The target is a hemerythrin domain-containing protein from Myxococcota.

Target sequence: MKRDPRLRGLSGDHHRALVLARSLRRRLDTGEELEPLAAEARSAYESELRAHFDVEEELLLPGLRDTDAEPLADRTLREHAAMAADLDAANDGERDALRRFAILLGEHVRFEESQLFPACERLLPDGTLEEAAMRRPKRSGTAD

Starting nanobody, numbered sequentially along the chain: EVQLVESGGGLVQAGGSLRLSCVASGITLSGNSLAWYRQPPGNERDWVATIKGSYTAYADSVKGRFTVSRDNAKNTLYLQMNSLEPEDTATYYCWDVRNFIWGQGTLVTVSS

Predicted starting complex, target first:
């Protein structure tokens, strides 16, 4: 893996998010009932994604202000809000909103891995990246 | 009980300014991702701006004209709206993104 070791915990979160996104899309396509799927997505958001987004928003995005990467930080914050709104609508019974959530989650992870994280590695101080690693460490039991 | 209450809406002429407030009770706003949305008459709710800590992001249609800010001592989110245009006419809602809590809205009408 070419990811800066201090961001590997966050990238591990991304792998799990991609698995979730693909699972939700497949299960929606097979006609599975919305209510339990939306509840499962809400639970994953509350147990995993919220803390992941907090680290990005609190530690990574401020350091990109007034740099050439500021548009990436803006996109990150916008997409975090959009995913929360789609998830809220899905929990209110909108099947299309859960599909939008799943699609955006997958695209958002790709955007962060290919664009946001490389900008963070280039621009952020070592101390900031070390703090991110402490907040979202690589999970125990995972190799490399 | 947790509530977000918007105020400061009203009728204003094009080119004018308004400041909206969103006061929270039952939760502390500091540290939360907070957003403003707006719903034009007969349309869907559109994202306007988000603040997290000191970082702010804006929709292209309002960038440079609108400023989101927060006063932690007053537990209040603000939206300063300058150079208002008739297209800014909408009900404006504050949204605690982290906790999934919407306010009840405040109407802004911009006359030409």
């Amino acid at each position: 893996m070419k990811r800066d070791p201090r961001l590997r915990g966050l990238s591990g979160d991304h792998h799990r998010a991609l698995v979730l996104a693909r699972s939700l899309r497949r299960r929606l396509d097979t006609g599975e009932e919305l209510e339990p799927l939306a509840a499962e997505a809400r639970s994953a958001y509350e147990s995993e994604l919220r803390a992941h987004f907090d680290v990005e928003e609190e530690l990574l995005l401020p350091g990109l202000r007034d740099t050439d990467a500021e548009p990436l930080a803006d996109r990150t914050l916008r997409e975090h809000a959009a995913m929360a709104a789609d998830l809220d609508a899905a929990n209110d019974g909108e099947r299309d909103a859960l599909r939008r959530f799943a699609i955006l989650l997958g695209e958002h992870v790709r955007f962060e891995e290919s664009q946001l994280f490389p900008a963070c590695e280039r621009l952020l101080p070592d101390g900031t990246l070390e703090e991110a690693a402490m907040r979202r460490p690589k999970r125990s039991g995972t190799a490399d | 009980e947790v509530q977000l209450v918007e105020s400061g809406g009203g009728l204003v002429q094009a080119g004018g300014s308004l400041r909206l407030s969103c006061v929270a009770s039952g939760i502390t706003l500091s540290g939360n991702s907070l957003a403003w949305y707006r719903q034009p008459p007969g349309n869907e709710r559109d994202w306007v701006a988000t603040i997290k800590g000191s970082y702010t992001a804006y929709a292209d249609s309002v960038k440079g004209r609108f400023t989101v800010s927060r006063d932690n001592a007053k537990n209040t989110l603000y939206l300063q709206m300058n150079s208002l245009e008739p297209e800014d006419t909408a009900t404006y809602y504050c949204w605690d993104v982290r906790n999934f809590i919407w306010g009840q809205g405040t109407l802004v009408t911009v006359s030409s």

All structures and binding effects here are predictions, not measurements, and may be mistaken.

Problem: What does valine in place of Tyr55 do in the binder's CDR2?

Solution: Computed binding hardly changes, and the starting design remains the running best. Tyrosine lies against the target's Leu61, Arg65, Ala73 and Leu77 and hydrogen-bonds to Asp74. Valine loses that bond but keeps both leucines and adds Pro62, so nonpolar packing may be enough here.

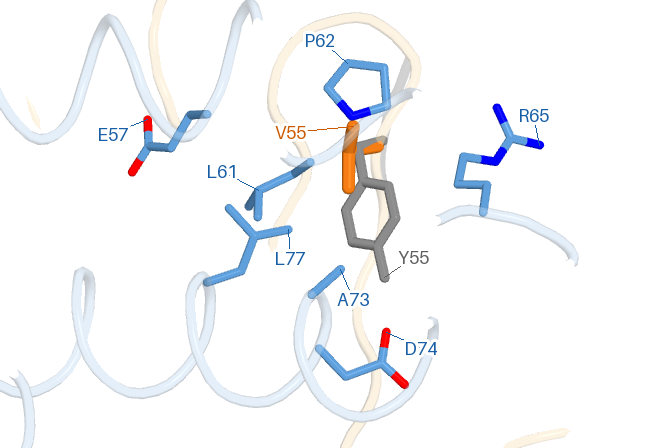
Valine in place of Tyr55 near the target's Leu61, Pro62 and Leu77, with the old side chain gray, the new one orange and target residues blue. Dashes in these pictures mark polar contacts in a single prediction; a bond that most other predictions lack is treated as absent in the text.

Problem: How does the binder fare with threonine in place of Phe100, in CDR3?

Solution: The mutation is expected to reduce affinity sharply and is dropped. Phenylalanine rests against the target's Arg42, Tyr45, Ala84 and Asp88, whereas the threonine variant cannot be placed reliably. A small, polar side chain probably cannot cover the same surface.

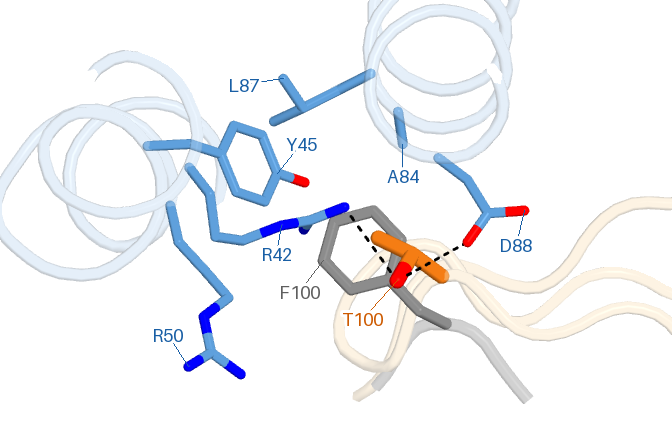
Threonine in place of Phe100, with the target's Arg42, Tyr45, Ala84 and Asp88.

Problem: What follows from asparagine in place of Ala57, in CDR2?

Solution: Computed binding goes far down, so alanine stays. Its methyl group sits against the target's Asp74 and Leu77. The variant has no dependable binding position, perhaps because a larger, polar amide fits this spot poorly.

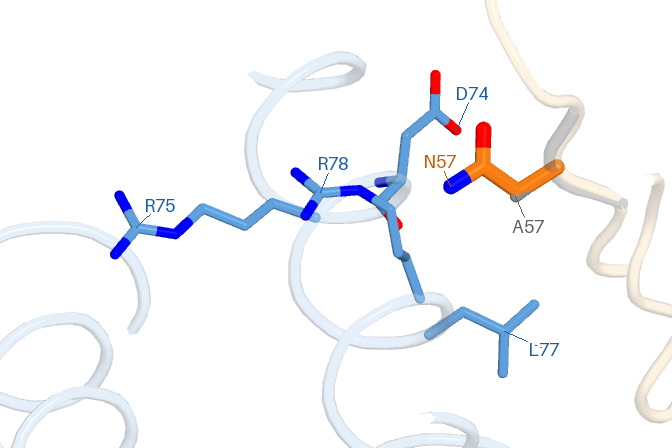
Asparagine in place of Ala57, overlaid on the earlier pose near the target's Asp74 and Leu77.

Problem: What is the joint effect of asparagine in place of Ser33 (CDR1), isoleucine in place of Thr50 (CDR2) and lysine in place of Arg98 (CDR3)?

Solution: Expected affinity is about the same, and none is kept. Asn33 hydrogen-bonds to the target's Glu57, which serine only grazes, and Ile50 meets Leu77 as threonine does. Lys98 retains a backbone hydrogen bond to the target's Arg50 but loses arginine's salt bridge to Asp54. Gains and losses may cancel.

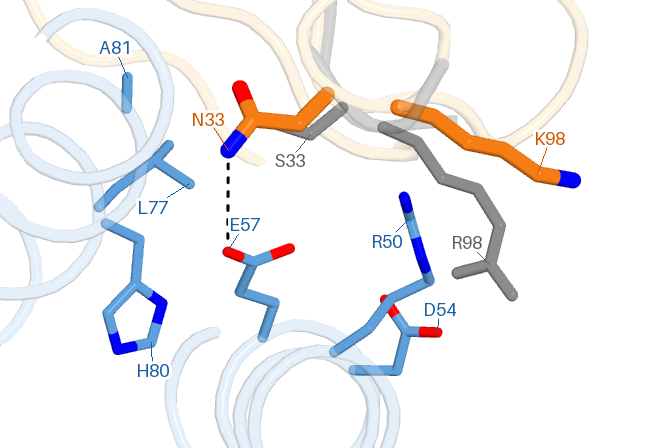
Lysine in place of Arg98 and asparagine in place of Ser33, with the target's Arg50, Asp54 and Glu57.

Problem: What happens with arginine in place of Lys52 in CDR2, plus tryptophan in place of Arg98 and lysine in place of Phe100 in CDR3?

Solution: A large drop in affinity is expected, and the set is discarded. No trustworthy complex emerges. The original Lys52 forms salt bridges with the target's Asp54, Glu57 and Glu58, while the new Lys100 could bring a positive charge near the target's Arg42. The effects cannot be separated.

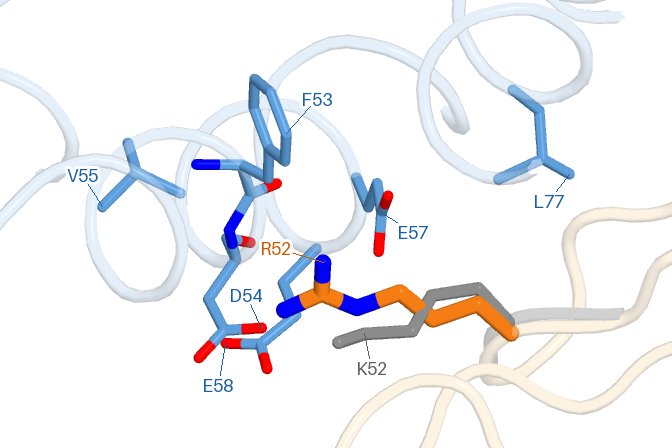
Arginine in place of Lys52, overlaid on the earlier pose near the target's Asp54, Glu57 and Glu58.

Problem: What does serine in place of Tyr55 do in CDR2?

Solution: Computed binding goes down steeply, and the running best stands. Serine merely brushes the target's Leu61, Arg65 and Leu77, where tyrosine packs. Valine also lacks the Asp74 hydrogen bond yet is tolerated, so lost packing is the likelier cause.

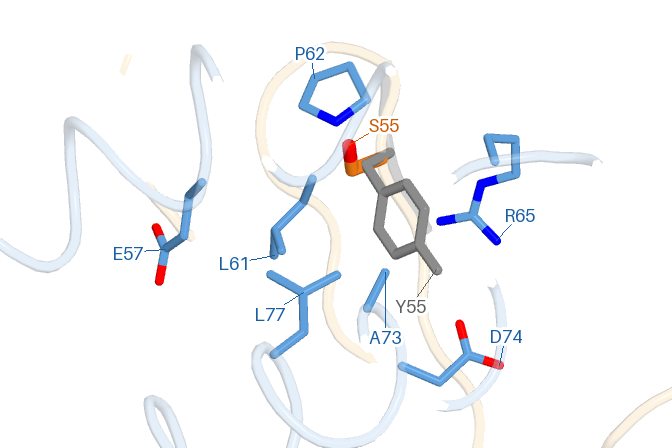
Serine in place of Tyr55, with the target's Leu61, Arg65 and Leu77.

Problem: How do glutamate in place of Tyr55, lysine in place of Arg98 and leucine in place of Phe100 act together?

Solution: They are expected to reduce affinity greatly and are set aside. The variant's placement is uncertain, leaving no new contacts to interpret. Lys98 is tolerated in an earlier combination, so suspicion falls more on removing both aromatic rings, or on bringing a charge near the target's Leu61 and Leu77.

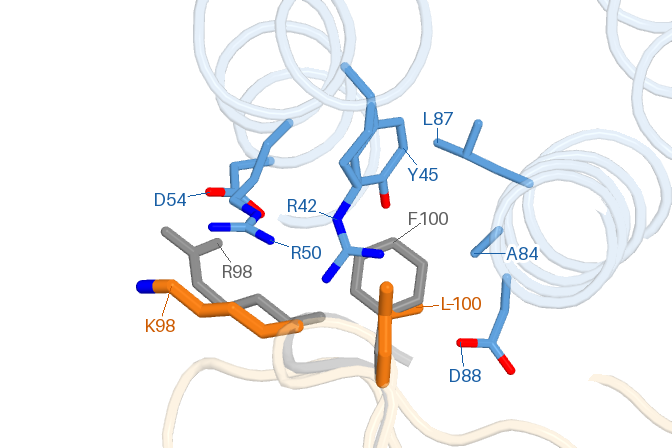
Leucine in place of Phe100 and lysine in place of Arg98, overlaid on the earlier pose near the target's Tyr45, Arg50 and Asp54.

Problem: What comes of threonine in place of Ser33 in CDR1, with valine in place of Thr50 and isoleucine in place of Ser54 in CDR2?

Solution: Computed binding stays level, and the starting design continues. Thr33 adds a hydrogen bond to the target's Glu57, and Val50 keeps the Leu77 contact, though the binder's Ala57 loses its own. Ile54 preserves the bond to the target's Arg65, which uses the backbone and so need not depend on serine.

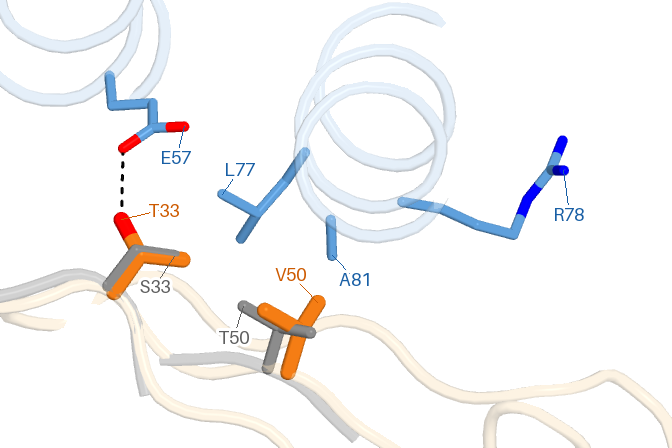
Valine in place of Thr50 and threonine in place of Ser33, with the target's Glu57 and Leu77.

Problem: What does glutamine in place of Tyr55 do in CDR2?

Solution: This mutation is expected to enhance affinity, and the variant becomes the running best. Glutamine gives up the target's Ala73, Asp74 and Leu77, but packs against Leu61, Pro62 and Arg65 and hydrogen-bonds to Arg65. It seems to supply the packing serine lacks, plus a polar partner valine cannot offer.

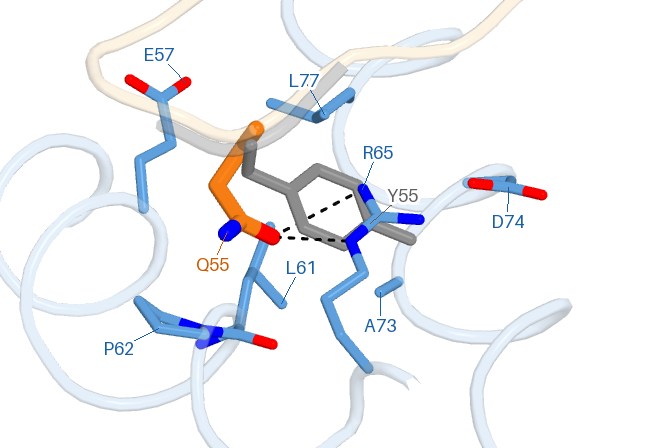
Glutamine in place of Tyr55, with the target's Leu61, Pro62 and Arg65.

Problem: What is the effect of arginine in place of Lys52 alone, in CDR2?

Solution: Computed binding goes down a long way, so lysine stays. Arginine still forms salt bridges with the target's Asp54, Glu57 and Glu58, so the contacts do not explain the loss. Matching the charge is apparently not enough.

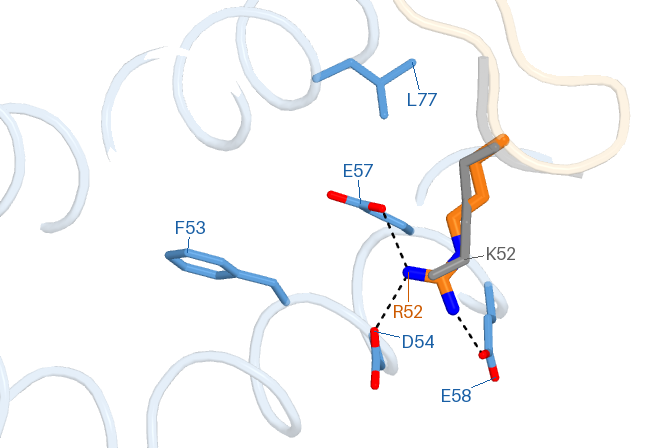
Arginine in place of Lys52, with the target's Asp54, Glu57 and Glu58.

Problem: How does isoleucine in place of Val97 affect CDR3?

Solution: Computed binding goes up, and Ile97 joins Gln55 in the running best. In the preceding design, valine only skims the target's Tyr45, Ala81 and Ala84. Isoleucine settles against Ala81, its extra carbon plausibly closing a gap. The binder's Ser33 also gains a hydrogen bond to the target's Glu57.

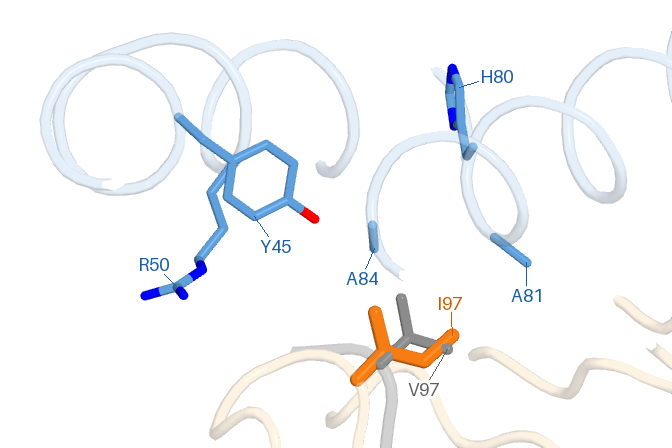
Isoleucine in place of Val97, with the target's Tyr45, Ala81 and Ala84.

Problem: What results from lysine in place of Gly53 and tyrosine in place of Gln55 in CDR2, with histidine in place of Arg98 in CDR3?

Solution: The combination is expected to enhance affinity, and all three enter the running best. Lys53 forms a salt bridge with the target's Glu58, where glycine makes no lasting contact. Tyr55 trades glutamine's hydrogen bond to Arg65 for one to Asp74 and regains Ala73 and Leu77. His98 hydrogen-bonds to the target's Asp54 and packs against Arg50 without arginine's like charge. Better charge matching may help, but this step credits no single mutation.

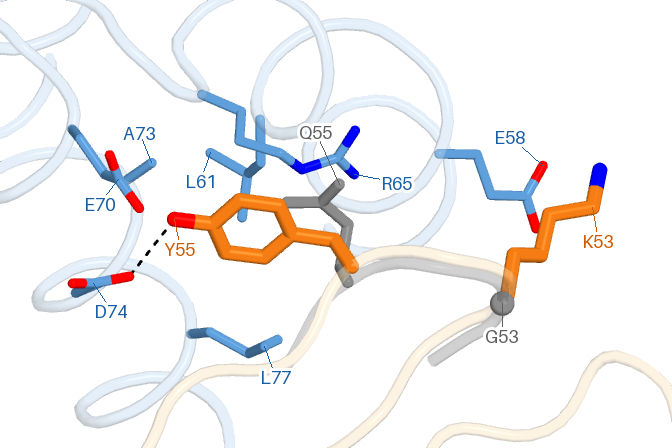
Tyrosine in place of Gln55 and lysine in place of Gly53, with the target's Glu58, Leu61, Arg65 and Asp74.

Problem: What does phenylalanine in place of Gly31 do in CDR1?

Solution: Computed binding goes down, and glycine is retained. Glycine lightly touches the target's Glu58, while the ring finds no steady partner. The binder's Lys53 also loses its salt bridge to Glu58, suggesting that the added bulk disturbs the neighboring loop.

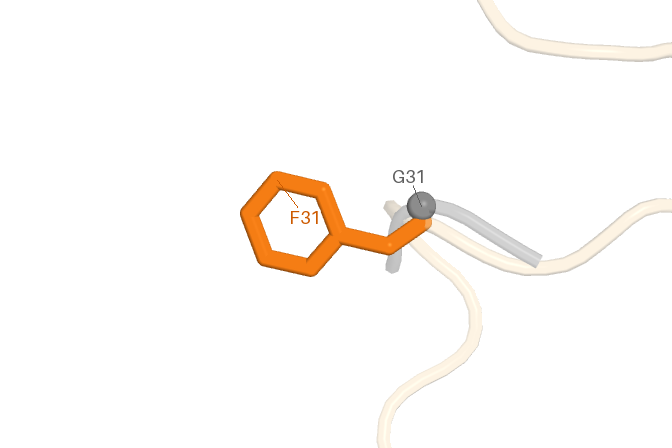
Phenylalanine in place of Gly31, with no target residue close enough to draw.

Problem: What happens with glycine in place of Ser33, threonine in place of Ser54 and tryptophan in place of Phe100?

Solution: Expected affinity falls sharply, and none is adopted. Gly33 loses the hydrogen bond to the target's Glu57, and Thr54 bonds to the Glu58 backbone instead of Arg65. Trp100 keeps phenylalanine's contacts and adds Leu87, but the binder's Lys52 and Lys53 both lose contact with Glu58. Disruption at this acidic patch may outweigh the extra packing, though the responsible mutation is unknown.

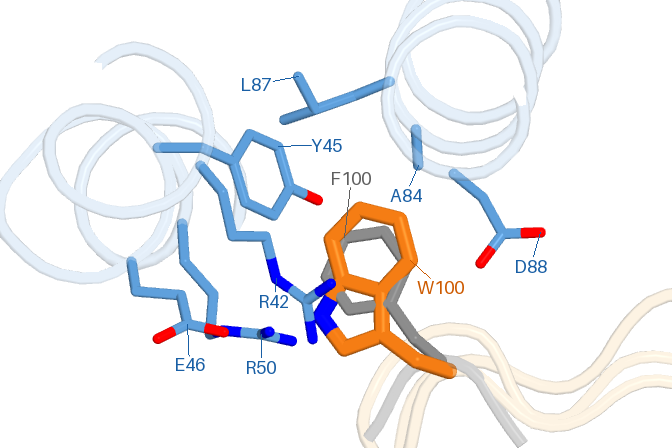
Tryptophan in place of Phe100, with the target's Arg42, Tyr45, Ala84, Leu87 and Asp88.

Problem: How does the binder fare with arginine in place of Tyr55, glycine in place of Ala57 and tyrosine in place of Phe100?

Solution: Computed binding goes far down, leaving the running best unchanged, and no reliable complex is predicted. Arg55 could be repelled by the target's Arg65, Gly57 removes the methyl that meets Leu77, and Tyr100 adds a hydroxyl to a packed ring. Any of these could contribute.

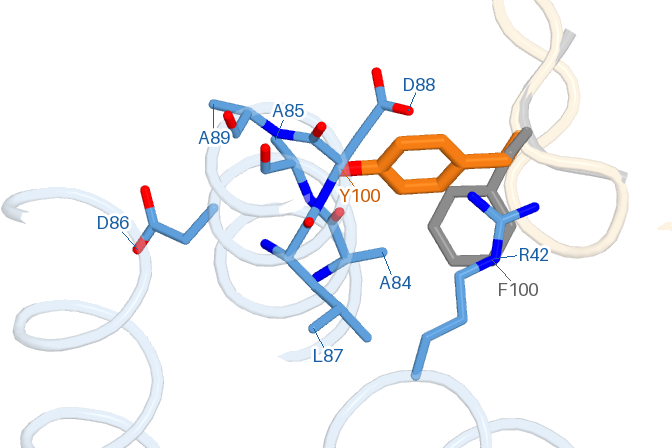
Tyrosine in place of Phe100, overlaid on the earlier pose near the target's Arg42, Ala84 and Asp88.

The best design overall carries lysine in place of Gly53, isoleucine in place of Val97 and histidine in place of Arg98. Its interface is confidently modelled, and it is expected to bind far more tightly than the start.

Final sequence: EVQLVESGGGLVQAGGSLRLSCVASGITLSGNSLAWYRQPPGNERDWVATIKKSYTAYADSVKGRFTVSRDNAKNTLYLQMNSLEPEDTATYYCWDIHNFIWGQGTLVTVSS

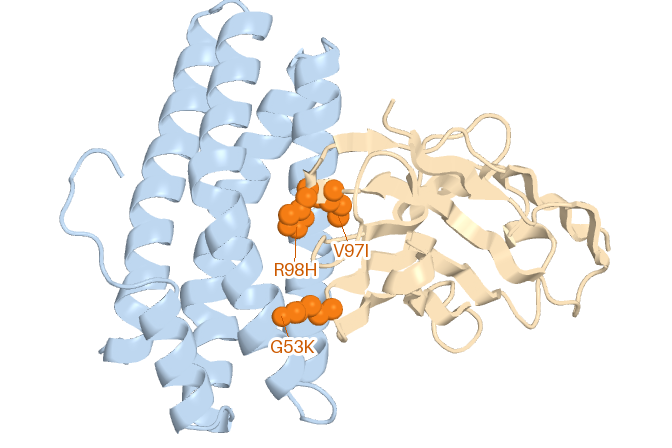
The final complex, with the target pale blue, the binder pale orange and side chains that differ from the start as orange spheres.

Against this largely helical surface, the predictions favor lysines in CDR2 facing the target's acidic Asp54, Glu57 and Glu58. Lys52 is central, and Lys53 is favored as part of a combination. Binder position 55 needs enough side chain to pack against the target's Leu61: tyrosine and valine serve, and glutamine does better in a direct comparison. Position 57 suits a small alanine beside the target's Leu77.

In CDR3, the predictions favor isoleucine at 97 against the target's Ala81, and phenylalanine at 100 against Arg42, Tyr45, Ala84 and Asp88. Histidine at 98 appears to fit between the target's Arg50 and Asp54, though it is never tested alone. In the model, the binder's Trp47 and Trp95 add packing, and its Lys63 pairs with the target's Asp74.

The predictions argue against arginine at binder position 52, serine at 55, asparagine at 57 and phenylalanine at 31. They also discourage replacing Phe100: threonine alone sharply lowers computed binding, as does every tested combination that changes this residue.